# Tuning a minibinder against a gammaproteobacterial thioesterase superfamily protein

The target is a thioesterase superfamily protein from Gammaproteobacteria.

Target sequence: MAMTENTTDDEFVCAMSVRDYECDMQGVVNNSVYQNYLEHARHEYLKTRGLDFATLTREGIIVVVVRAEIDYLQPLKSGDSIFVTAKPVLEKRIRLVFNQSIRHSATGREHVRARIVTTAVSERGRPYFPESLNVLL

Starting binder sequence: QNEEEEEYLRRFMRWLERERRRFQARLERLEENASEGGSSSEEEIEIIREYLRQLDRVIENMREYLQ

This is the structural model for those sequences.
């Protein structure tokens, strides 16, 4: 089953599969790969709201991850089918925080829980929240 | 005062450098895939290059301020 927004009315879900080349020689998914799954889901979420990374970049809107809180609850292995969720919340007027989960699609078991803090950054390094991102909330 | 602001900015700059390394690694994979005849999009590669250029400008501006 492909990625759908229809698994729950309020939750964005992105379907993915774990590939062999994403695992180390011991069959364990590398930590950097989990962050890639989380990021991909965030980018797909943007598209559902009429944004995308390319458009933001062309407009000079630089969004960065400034903190990633990731709990690795159970390892994923090659061939696992997963759902990655993404739910944004605005904190302190400038932090776009994504609460995310990675769940095994067949069992529903949570393998990863994450809180990803992002912000837009001016050319002088000053965090701000661009108006164009309001559609994500 | 100045010490607290400098500590904040140095910490924030380290976070930006981590983000830069992530995107640089992704760019390198996409470029390798394209050179091997893979399906990587030239448009995606150019967007990531532009993102990295923008991020590099921010990091350099912060370094100059802190030095």
């Amino acid at each position: 089953m492909a990625m759908t927004e229809n698994t729950t009315d309020d939750e964005f879900v992105c379907a993915m599969s774990v590939r062999d080349y994403e695992c180390d020689m011991q069959g364990v998914v590398n930590n950097s790969v989990y962050q890639n799954y989380l990021e991909h889901a965030r980018h797909e979420y943007l598209k559902t709201r009429g944004l995308d990374f390319a458009t933001l970049t062309r407009e000079g809107i630089i969004v960065v991850v400034v903190r990633a809180e990731i709990d690795y609850l159970q390892p994923l292995k090659s061939g696992d089918s997963i759902f990655v969720t993404a739910k944004p919340v605005l904190e302190k007027r400038i932090r776009l925080v994504f609460n995310q989960s990675i769940r095994h699609s067949a069992t529903g078991r949570e393998h990863v829980r994450a809180r990803i803090v992002t912000t837009a950054v001016s050319e002088r390094g000053r965090p701000y929240f661009p108006e164009s991102l309001n559609v994500l909330l | 005062q100045n010490e607290e602001e400098e500590e904040y900015l140095r910490r924030f700059m380290r976070w930006l450098e981590r983000e830069r390394r992530r995107f640089q690694a992704r760019l390198e994979r996409l470029e390798e895939n394209a050179s091997e005849g893979g399906s990587s999009s030239e448009e995606e590669i150019e967007i990531i290059r532009e993102y990295l250029r923008q991020l590099d400008r921010v990091i350099e501006n912060m370094r100059e301020y802190l030095q």

None of these binders was made or assayed; their structures and binding effects are all predictions.

## Trial 1: L55H

The binder is modified through L55H, and its predicted affinity for the target falls sharply. Binder L55, in the second helix, only grazes target I62 and V64. With histidine in its place, the complex cannot be modelled reliably, so there are no new contacts to compare. A polar ring may be a poor fit beside these hydrophobic strand residues. The starting design remains the current lead.

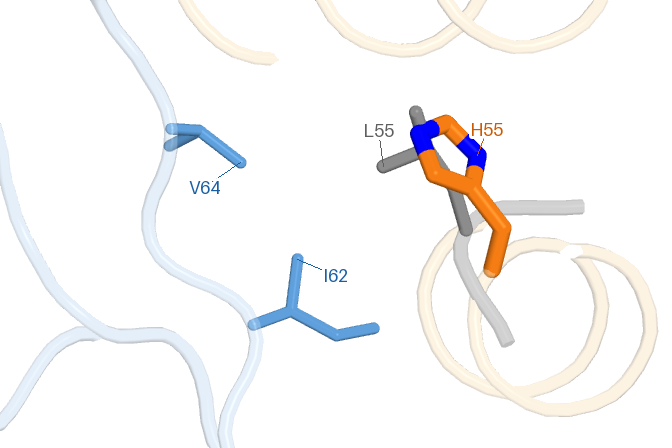
L55H beside target I62 and V64, with the old side chain in gray, the new one in orange and target residues in blue. Here and below, any dashes link polar atoms that lie close in one sampled model; the text goes by what most predictions agree on, which may be fewer bonds.

## Trial 2: Y51L

The Y51L variant's predicted affinity sinks far below that of the current lead. Binder Y51, also in the second helix, rests against target F53 and I62 and hydrogen-bonds to the backbone of target V63. The leucine variant has no dependable placement on the target. Leucine is hydrophobic but shorter, and its side chain cannot hydrogen-bond, so the site probably needs tyrosine's ring, its hydroxyl or both. Tyrosine stays.

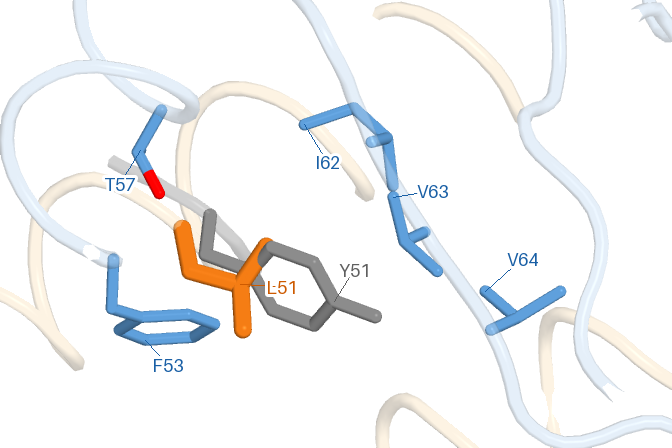
Y51L with target F53, T57, I62, V63 and V64.

## Trial 3: E50D

The binder bearing E50D is predicted to stick to the target about as well as the current lead. Binder E50 lies against target T57, whereas the shorter aspartate keeps the charge but only brushes target T57 and R58. Nearby, binder Y51 picks up target T57, and binder F23 shifts from target F53 to E39. The glutamate's contact seems to be worth little, but with nothing gained overall, the change is not kept.

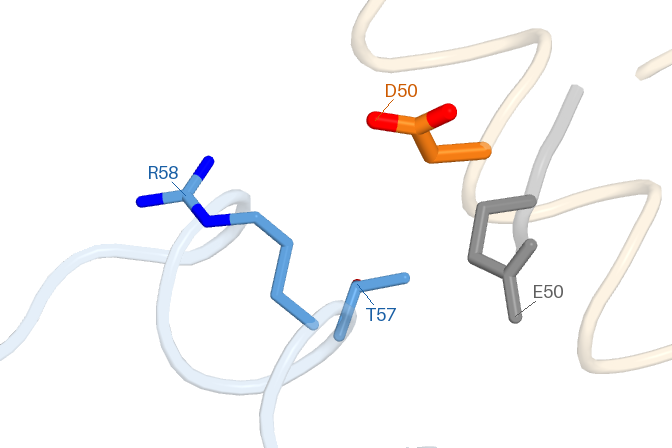
E50D near target T57 and R58.

## Trial 4: V58A

With V58A, the binder's predicted affinity rises substantially. Binder V58, in the second helix, sits against E123 in a target loop. Alanine makes only light contact, spread along target V121 to G125. Around it, binder L9 and F12 gain contact with target R126, and binder N61 with target R124, although the salt bridge from binder R22 to target E39 is lost.

A plausible reading is that the branched valine holds the loop at a distance, and that trimming it lets both helices settle closer. A residue can help by making room for its neighbors. The V58A design becomes the current lead.

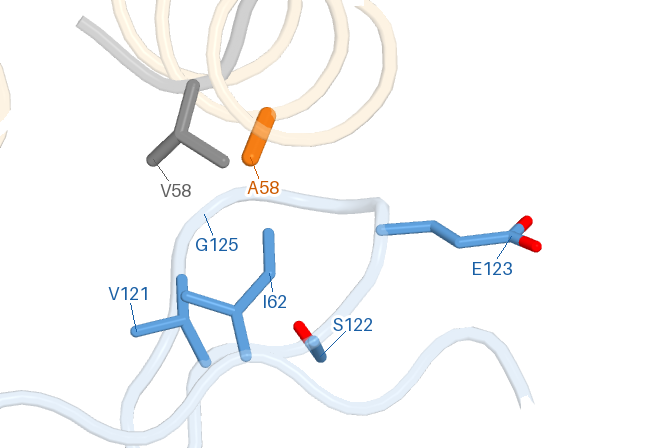
V58A alongside target I62, V121, S122, E123 and G125.

## Trial 5: R57N

The R57N variant's affinity probably stays level with that of the current lead. Binder R57 only skims target E123, and asparagine does the same. Arginine beside glutamate might suggest a salt bridge, but the current lead shows none, which may be why removing the positive charge costs so little. The change is set aside.

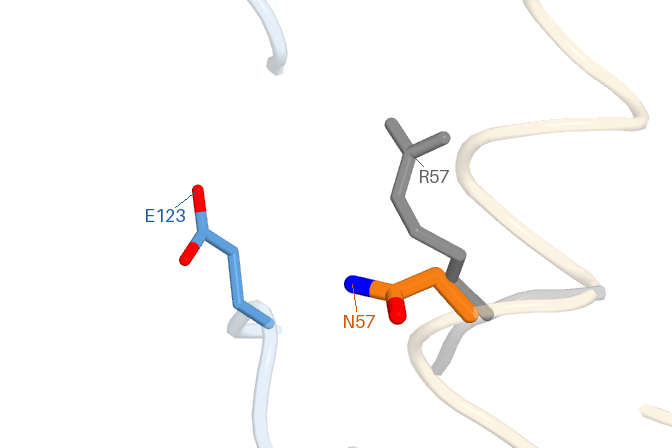
R57N near target E123.

## Trial 6: L55F

The binder bearing L55F is expected to hold the target far less well than the current lead. Binder L55 now rests against target I62, and phenylalanine reaches both that residue and target V64. New salt bridges also join binder R22 and R57 to target E39 and E123, respectively. However, the first helix gives up ground: binder E5 and L9 lose target R126, and binder F12 loses target G125.

The larger ring may shift how the helices sit on the target. Since histidine also fares badly, the position seems to need leucine's shape as well as its hydrophobicity. Leucine is retained.

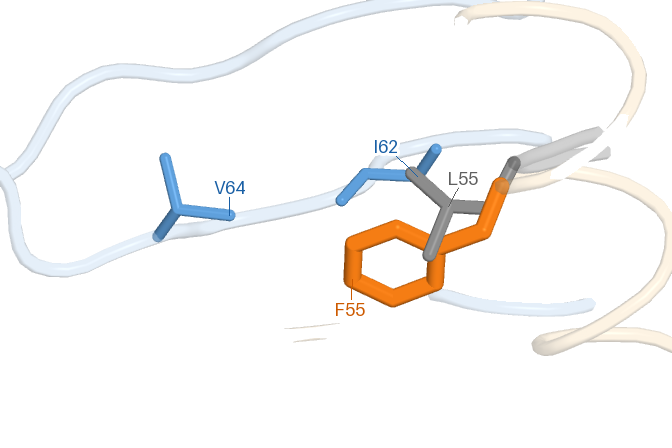
L55F beside target I62 and V64.

## Trial 7: Q54T

When the binder is altered by Q54T, its computed affinity holds steady. Binder Q54, in the second helix, hydrogen-bonds to the backbone of target T57 and lies against target G60 and I62. Threonine loses that bond, keeps the other contacts and adds target E123. The backbones of binder A58 and target E123 also form a hydrogen bond, while binder L9 and F12 lose target R126. These gains and losses may roughly cancel, and the current lead is unchanged.

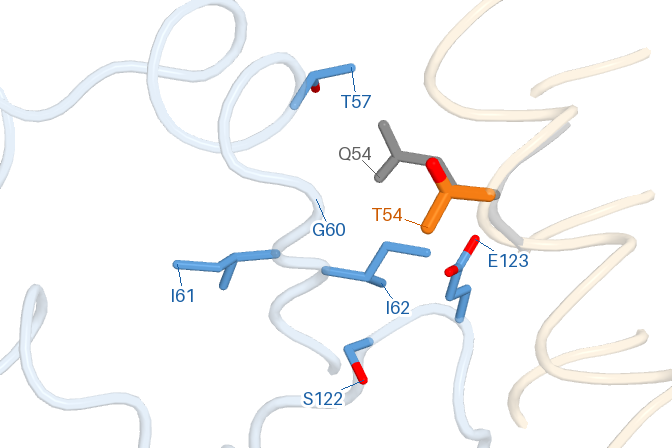
Q54T with target T57, G60, I62 and E123.

## Trial 8: I47W

The I47W variant's predicted affinity drops below that of the current lead. Binder I47, early in the second helix, fits against F53, A54 and T57 on a target helix. Tryptophan retains only target A54, and binder F23 and Y51 both lose target F53. The bulky indole apparently cannot nestle against this helix and pushes neighboring side chains off it. Isoleucine stays.

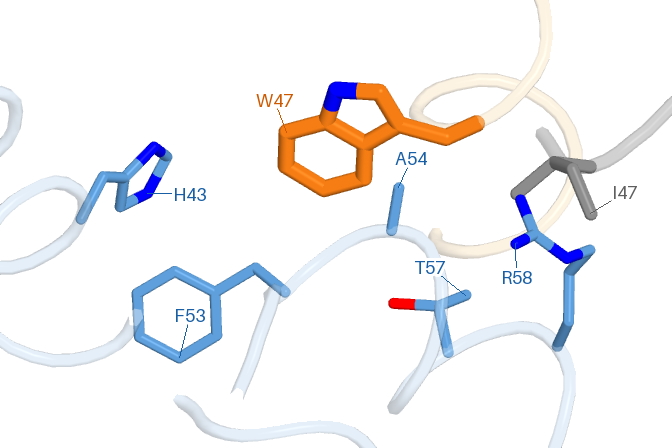
I47W with target H43, F53, A54, T57 and R58.

## Trial 9: A58L

The binder bearing A58L is predicted to grip the target less well than the current lead. Where binder A58 lightly touches the target loop, leucine presses on target E123 and R124. Binder W15 gains target V64 and the bridge from binder R22 to target E39 returns, but binder Y8, L9 and F12 lose target P127, R126 and T119, respectively. Valine and leucine both trail alanine, which supports the idea that bulk here keeps the first helix from seating. Alanine is kept.

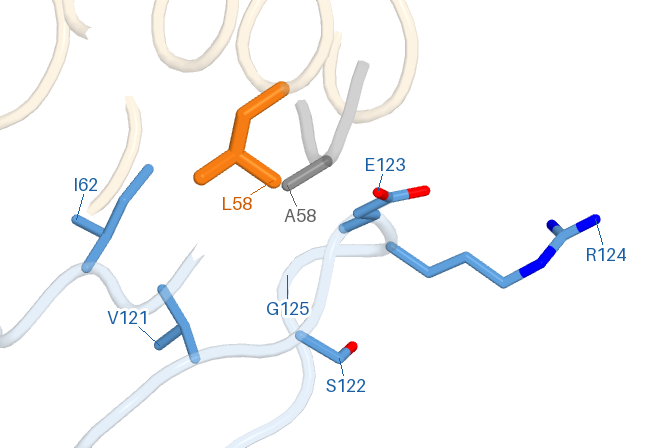
A58L alongside target I62 and the stretch from V121 to G125.

## Trial 10: F12W

Introducing F12W lowers the binder's predicted affinity. Binder F12, in the first helix, contacts target T119, V121, G125, R126 and P127. Tryptophan covers much the same surface, extends to target V64 and V66, and hydrogen-bonds to the backbone of target G125. Binder M62 and Y65 also gain target R126, while binder L9 loses it and binder L16 loses target V64.

The larger ring may be displacing its neighbors, though the contacts alone do not clearly account for the drop. The current lead keeps phenylalanine.

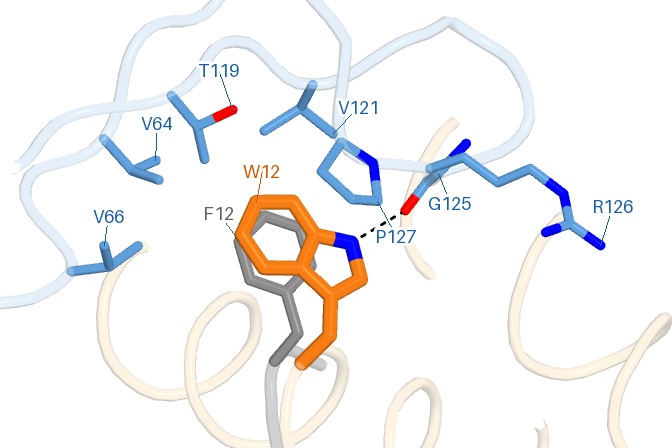
F12W among target V64, V66, T119, V121, G125, R126 and P127.

## Trial 11: I47T

The I47T variant's affinity is likely to match that of the current lead. Threonine touches target F53, A54 and T57, just as binder I47 does. Farther away, binder Y8 moves from target P127 to V66 and R95, and binder L9 loses target R126. Threonine shares isoleucine's branching at the beta carbon, so, given the tryptophan result, compact shape seems to matter more here than strong hydrophobicity. The change is not adopted.

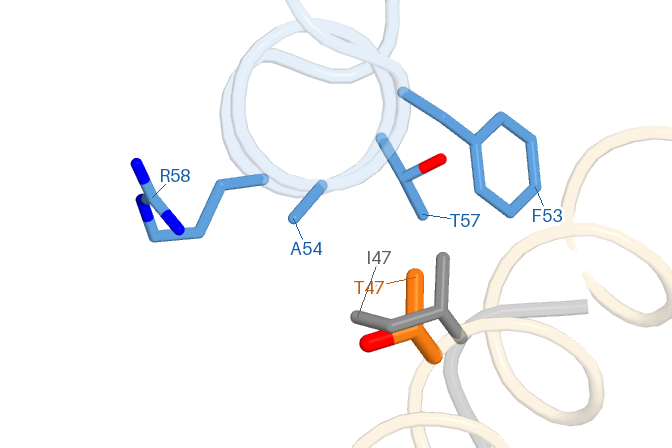
I47T against target F53, A54, T57 and R58.

## Trial 12: L9I

The binder bearing L9I is modelled to bind about as tightly as the current lead. Binder L9, in the first helix, leans on target R126, while isoleucine makes no consistent contact with the target. The salt bridge from binder E5 to target R126 also disappears. Contacts gained elsewhere may compensate: binder W15 with target V64, binder R22 with target E39, and binder R57 with target E123. Leucine remains in place.

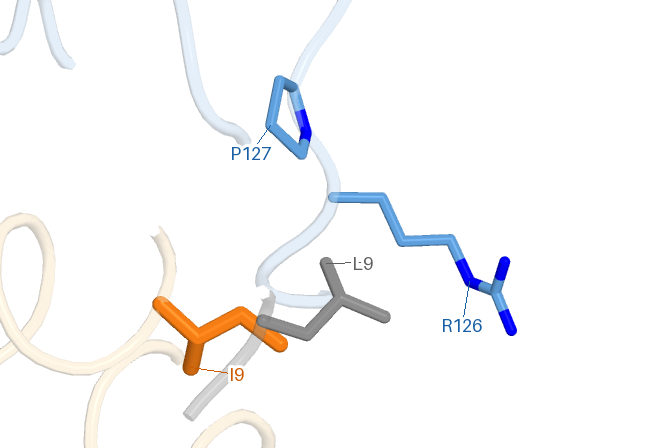
L9I near target R126 and P127.

## Trial 13: Q54E

Changing the binder through Q54E sends its predicted affinity steeply down. The hydrogen bond from binder Q54 to the backbone of target T57 cannot be checked in the variant, which yields no trustworthy complex. Glutamate is nearly the same shape as glutamine but carries a negative charge and cannot donate a hydrogen bond. Since threonine is tolerated without that bond, the likelier problem is a charge placed against target G60 and I62. Glutamine stays.

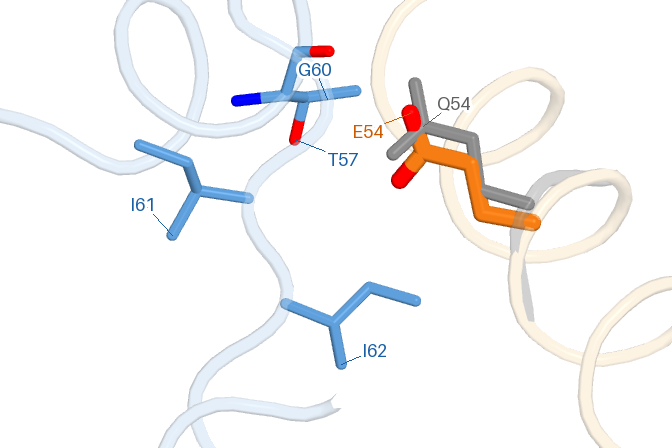
Q54E, with the variant laid onto the earlier design's pose, near target T57, G60, I61 and I62.

## Trial 14: W15H

The W15H variant's predicted affinity climbs above that of the current lead. Binder W15, in the first helix, lies against target V66 and hydrogen-bonds to the backbone of target V65. Histidine keeps the contact with target V66 and bonds to that residue's backbone instead. Binder E19 now bonds to the backbone of target V65, and binder R22 regains its salt bridge with target E39. Binder F12 and L55 lose some contact with target G125 and I62, respectively.

The smaller ring seems to let binder H15 and E19 each find a partner along the target strand. This design, carrying V58A and W15H, becomes the current lead.

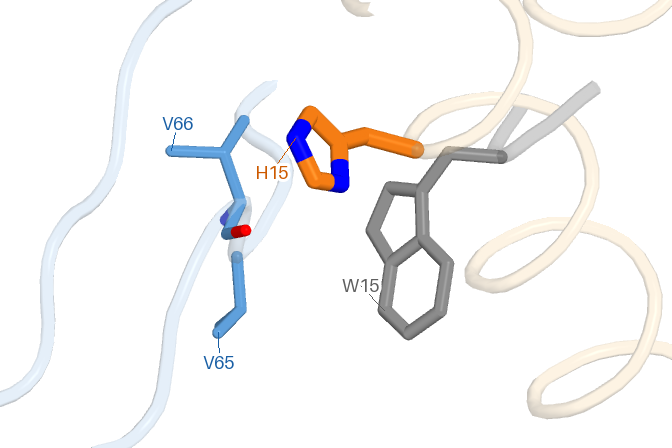
W15H beside target V65 and V66.

## Trial 15: Q54L

The binder bearing Q54L is expected to adhere more weakly than the current lead. Leucine rests against target T57, G60 and I62, but cannot reproduce the hydrogen bond from binder Q54 to the backbone of target T57. Binder E19 also loses its bond to target V65. With threonine tolerated and both glutamate and leucine unfavorable, this position appears to suit a polar, uncharged side chain. The change is dropped.

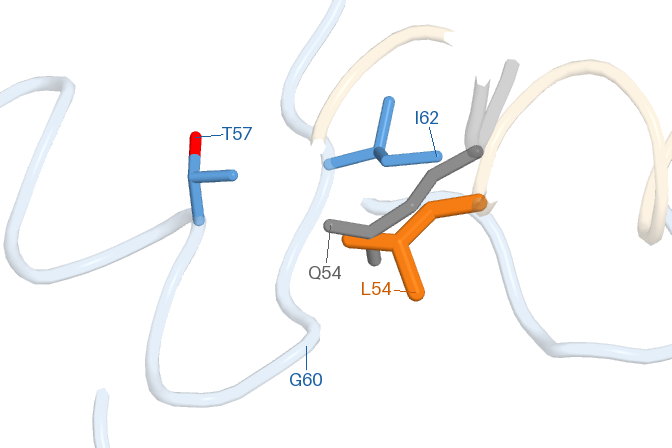
Q54L with target T57, G60 and I62.

## Trial 16: I47T

I47T is now applied to the design carrying W15H, and predicted affinity stays about the same. Binder I47 here touches target F53, A54, T57 and R58, and threonine keeps all but the last. The salt bridge from binder E43 to target R58 is lost as well, at no evident cost, suggesting that target R58 is a minor partner. The current lead retains isoleucine.

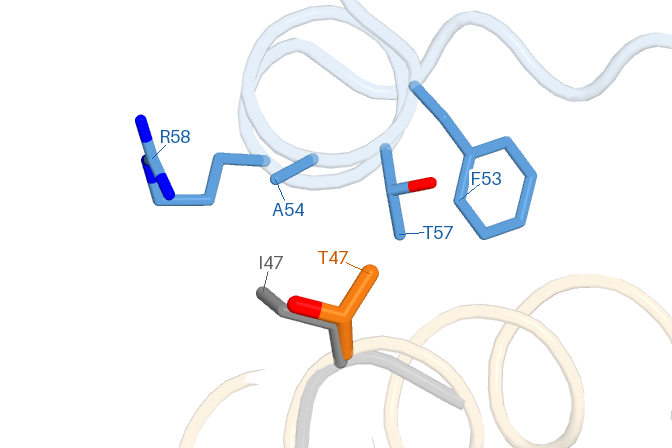
I47T with target F53, A54, T57 and R58.

## Trial 17: L55E

The L55E variant's computed affinity falls well below that of the current lead, in which binder L55 makes only glancing contact with target V64 and V121. Glutamate lies against target I62, putting a charge on a hydrophobic surface. Binder L9 and F12 lose target R126, and binder E19 loses its bond to target V65.

Histidine, phenylalanine and glutamate all bring large predicted losses here. Despite its light contact, leucine may fill a tight, nonpolar space that helps position the helices, and it is kept.

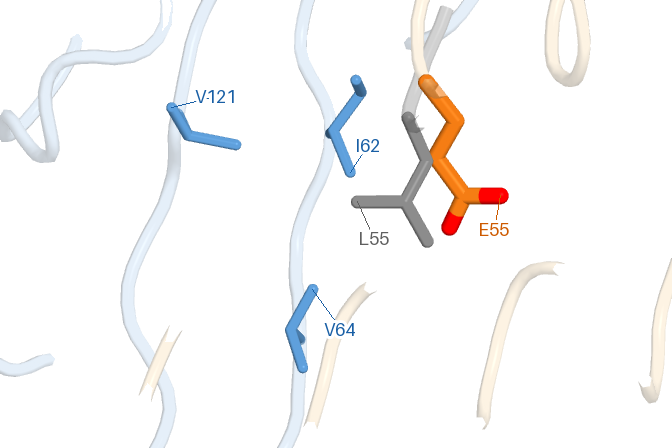
L55E near target I62, V64 and V121.

## Trial 18: I48V

The binder bearing I48V is predicted to hold on as well as the current lead. Neither binder I48, in the second helix, nor the valine replacing it stays in touch with the target. Removing a methylene group away from the interface appears harmless but offers nothing, so the change is not carried forward.

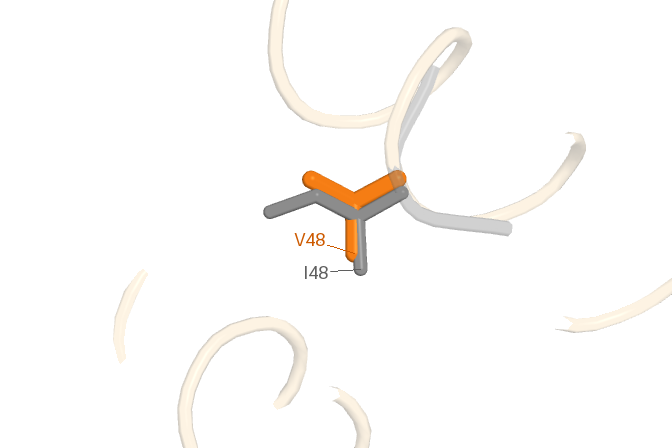
I48V, with no target residue close enough to be drawn.

## Trial 19: L9I

L9I is revisited in the design carrying W15H, and predicted affinity falls. Isoleucine again fails to keep the contact between binder L9 and target R126. This time binder F12 also loses target R126, as does the hydrogen bond from binder Y65, and only a contact between binder R57 and target E123 is gained.

The bridge from binder R22 to target E39, which may have offset the loss in trial 12, is already present in the current lead. A change that is neutral in one design can be costly in another. Leucine stays.

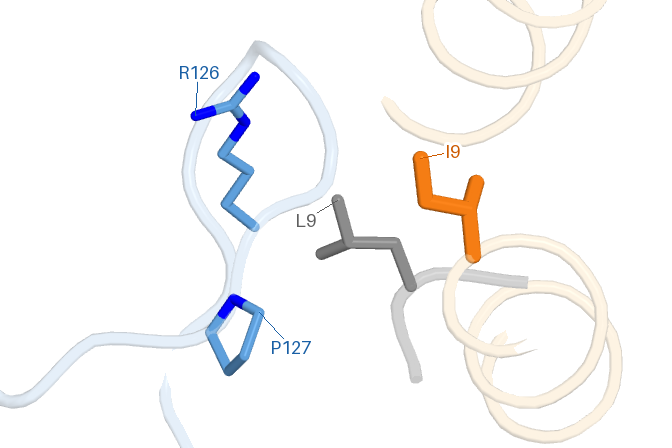
L9I beside target R126 and P127.

## The resulting design

The best design overall carries V58A and W15H, and is predicted to bind far better than the starting binder, with a confidently modelled interface.

Final binder sequence: QNEEEEEYLRRFMRHLERERRRFQARLERLEENASEGGSSSEEEIEIIREYLRQLDRAIENMREYLQ

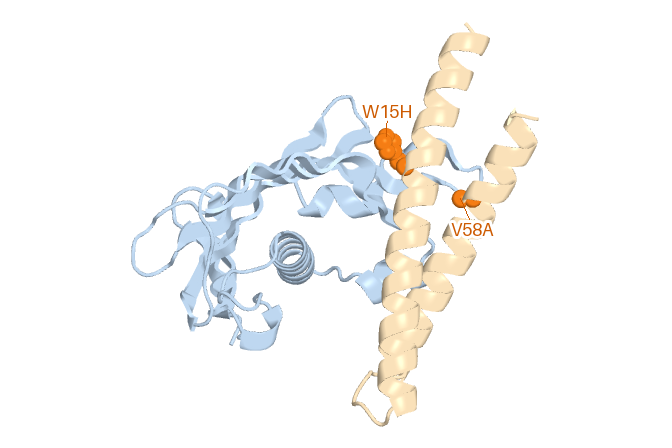
The whole final complex, with the target in pale blue, the binder in pale orange and the side chains that differ from the start as orange spheres.

## What this target wants from a binder

Along the first helix, the predictions favor phenylalanine over tryptophan at binder position 12, covering target V64, V66, T119, V121, R126 and P127. Leucine is the safer choice at binder position 9, against target R126. At binder position 15 they favor histidine, which pairs with binder E19 in hydrogen-bonding to the target strand's backbone. Binder L16 and F23 add hydrophobic contact, and binder R22 and R26 form salt bridges with target E39, though no trial changes these residues.

Along the second helix, they favor tyrosine at binder position 51, against target F53 and I62 and bonded to the backbone of target V63. Binder position 55 calls for leucine, and position 58 for a side chain as small as alanine beside the target's E123 loop. Binder position 54 suits an uncharged polar residue such as glutamine or threonine, and position 47 a compact, branched one such as isoleucine or threonine. Binder positions 48, 50 and 57 tolerate the substitutions tried.

The predictions argue against extra bulk at binder positions 12, 47, 55 and 58, negative charge at 54 or 55, histidine at 55, and leucine at 51 or 54. Both predicted gains come from smaller side chains that seem to let neighboring residues engage the target.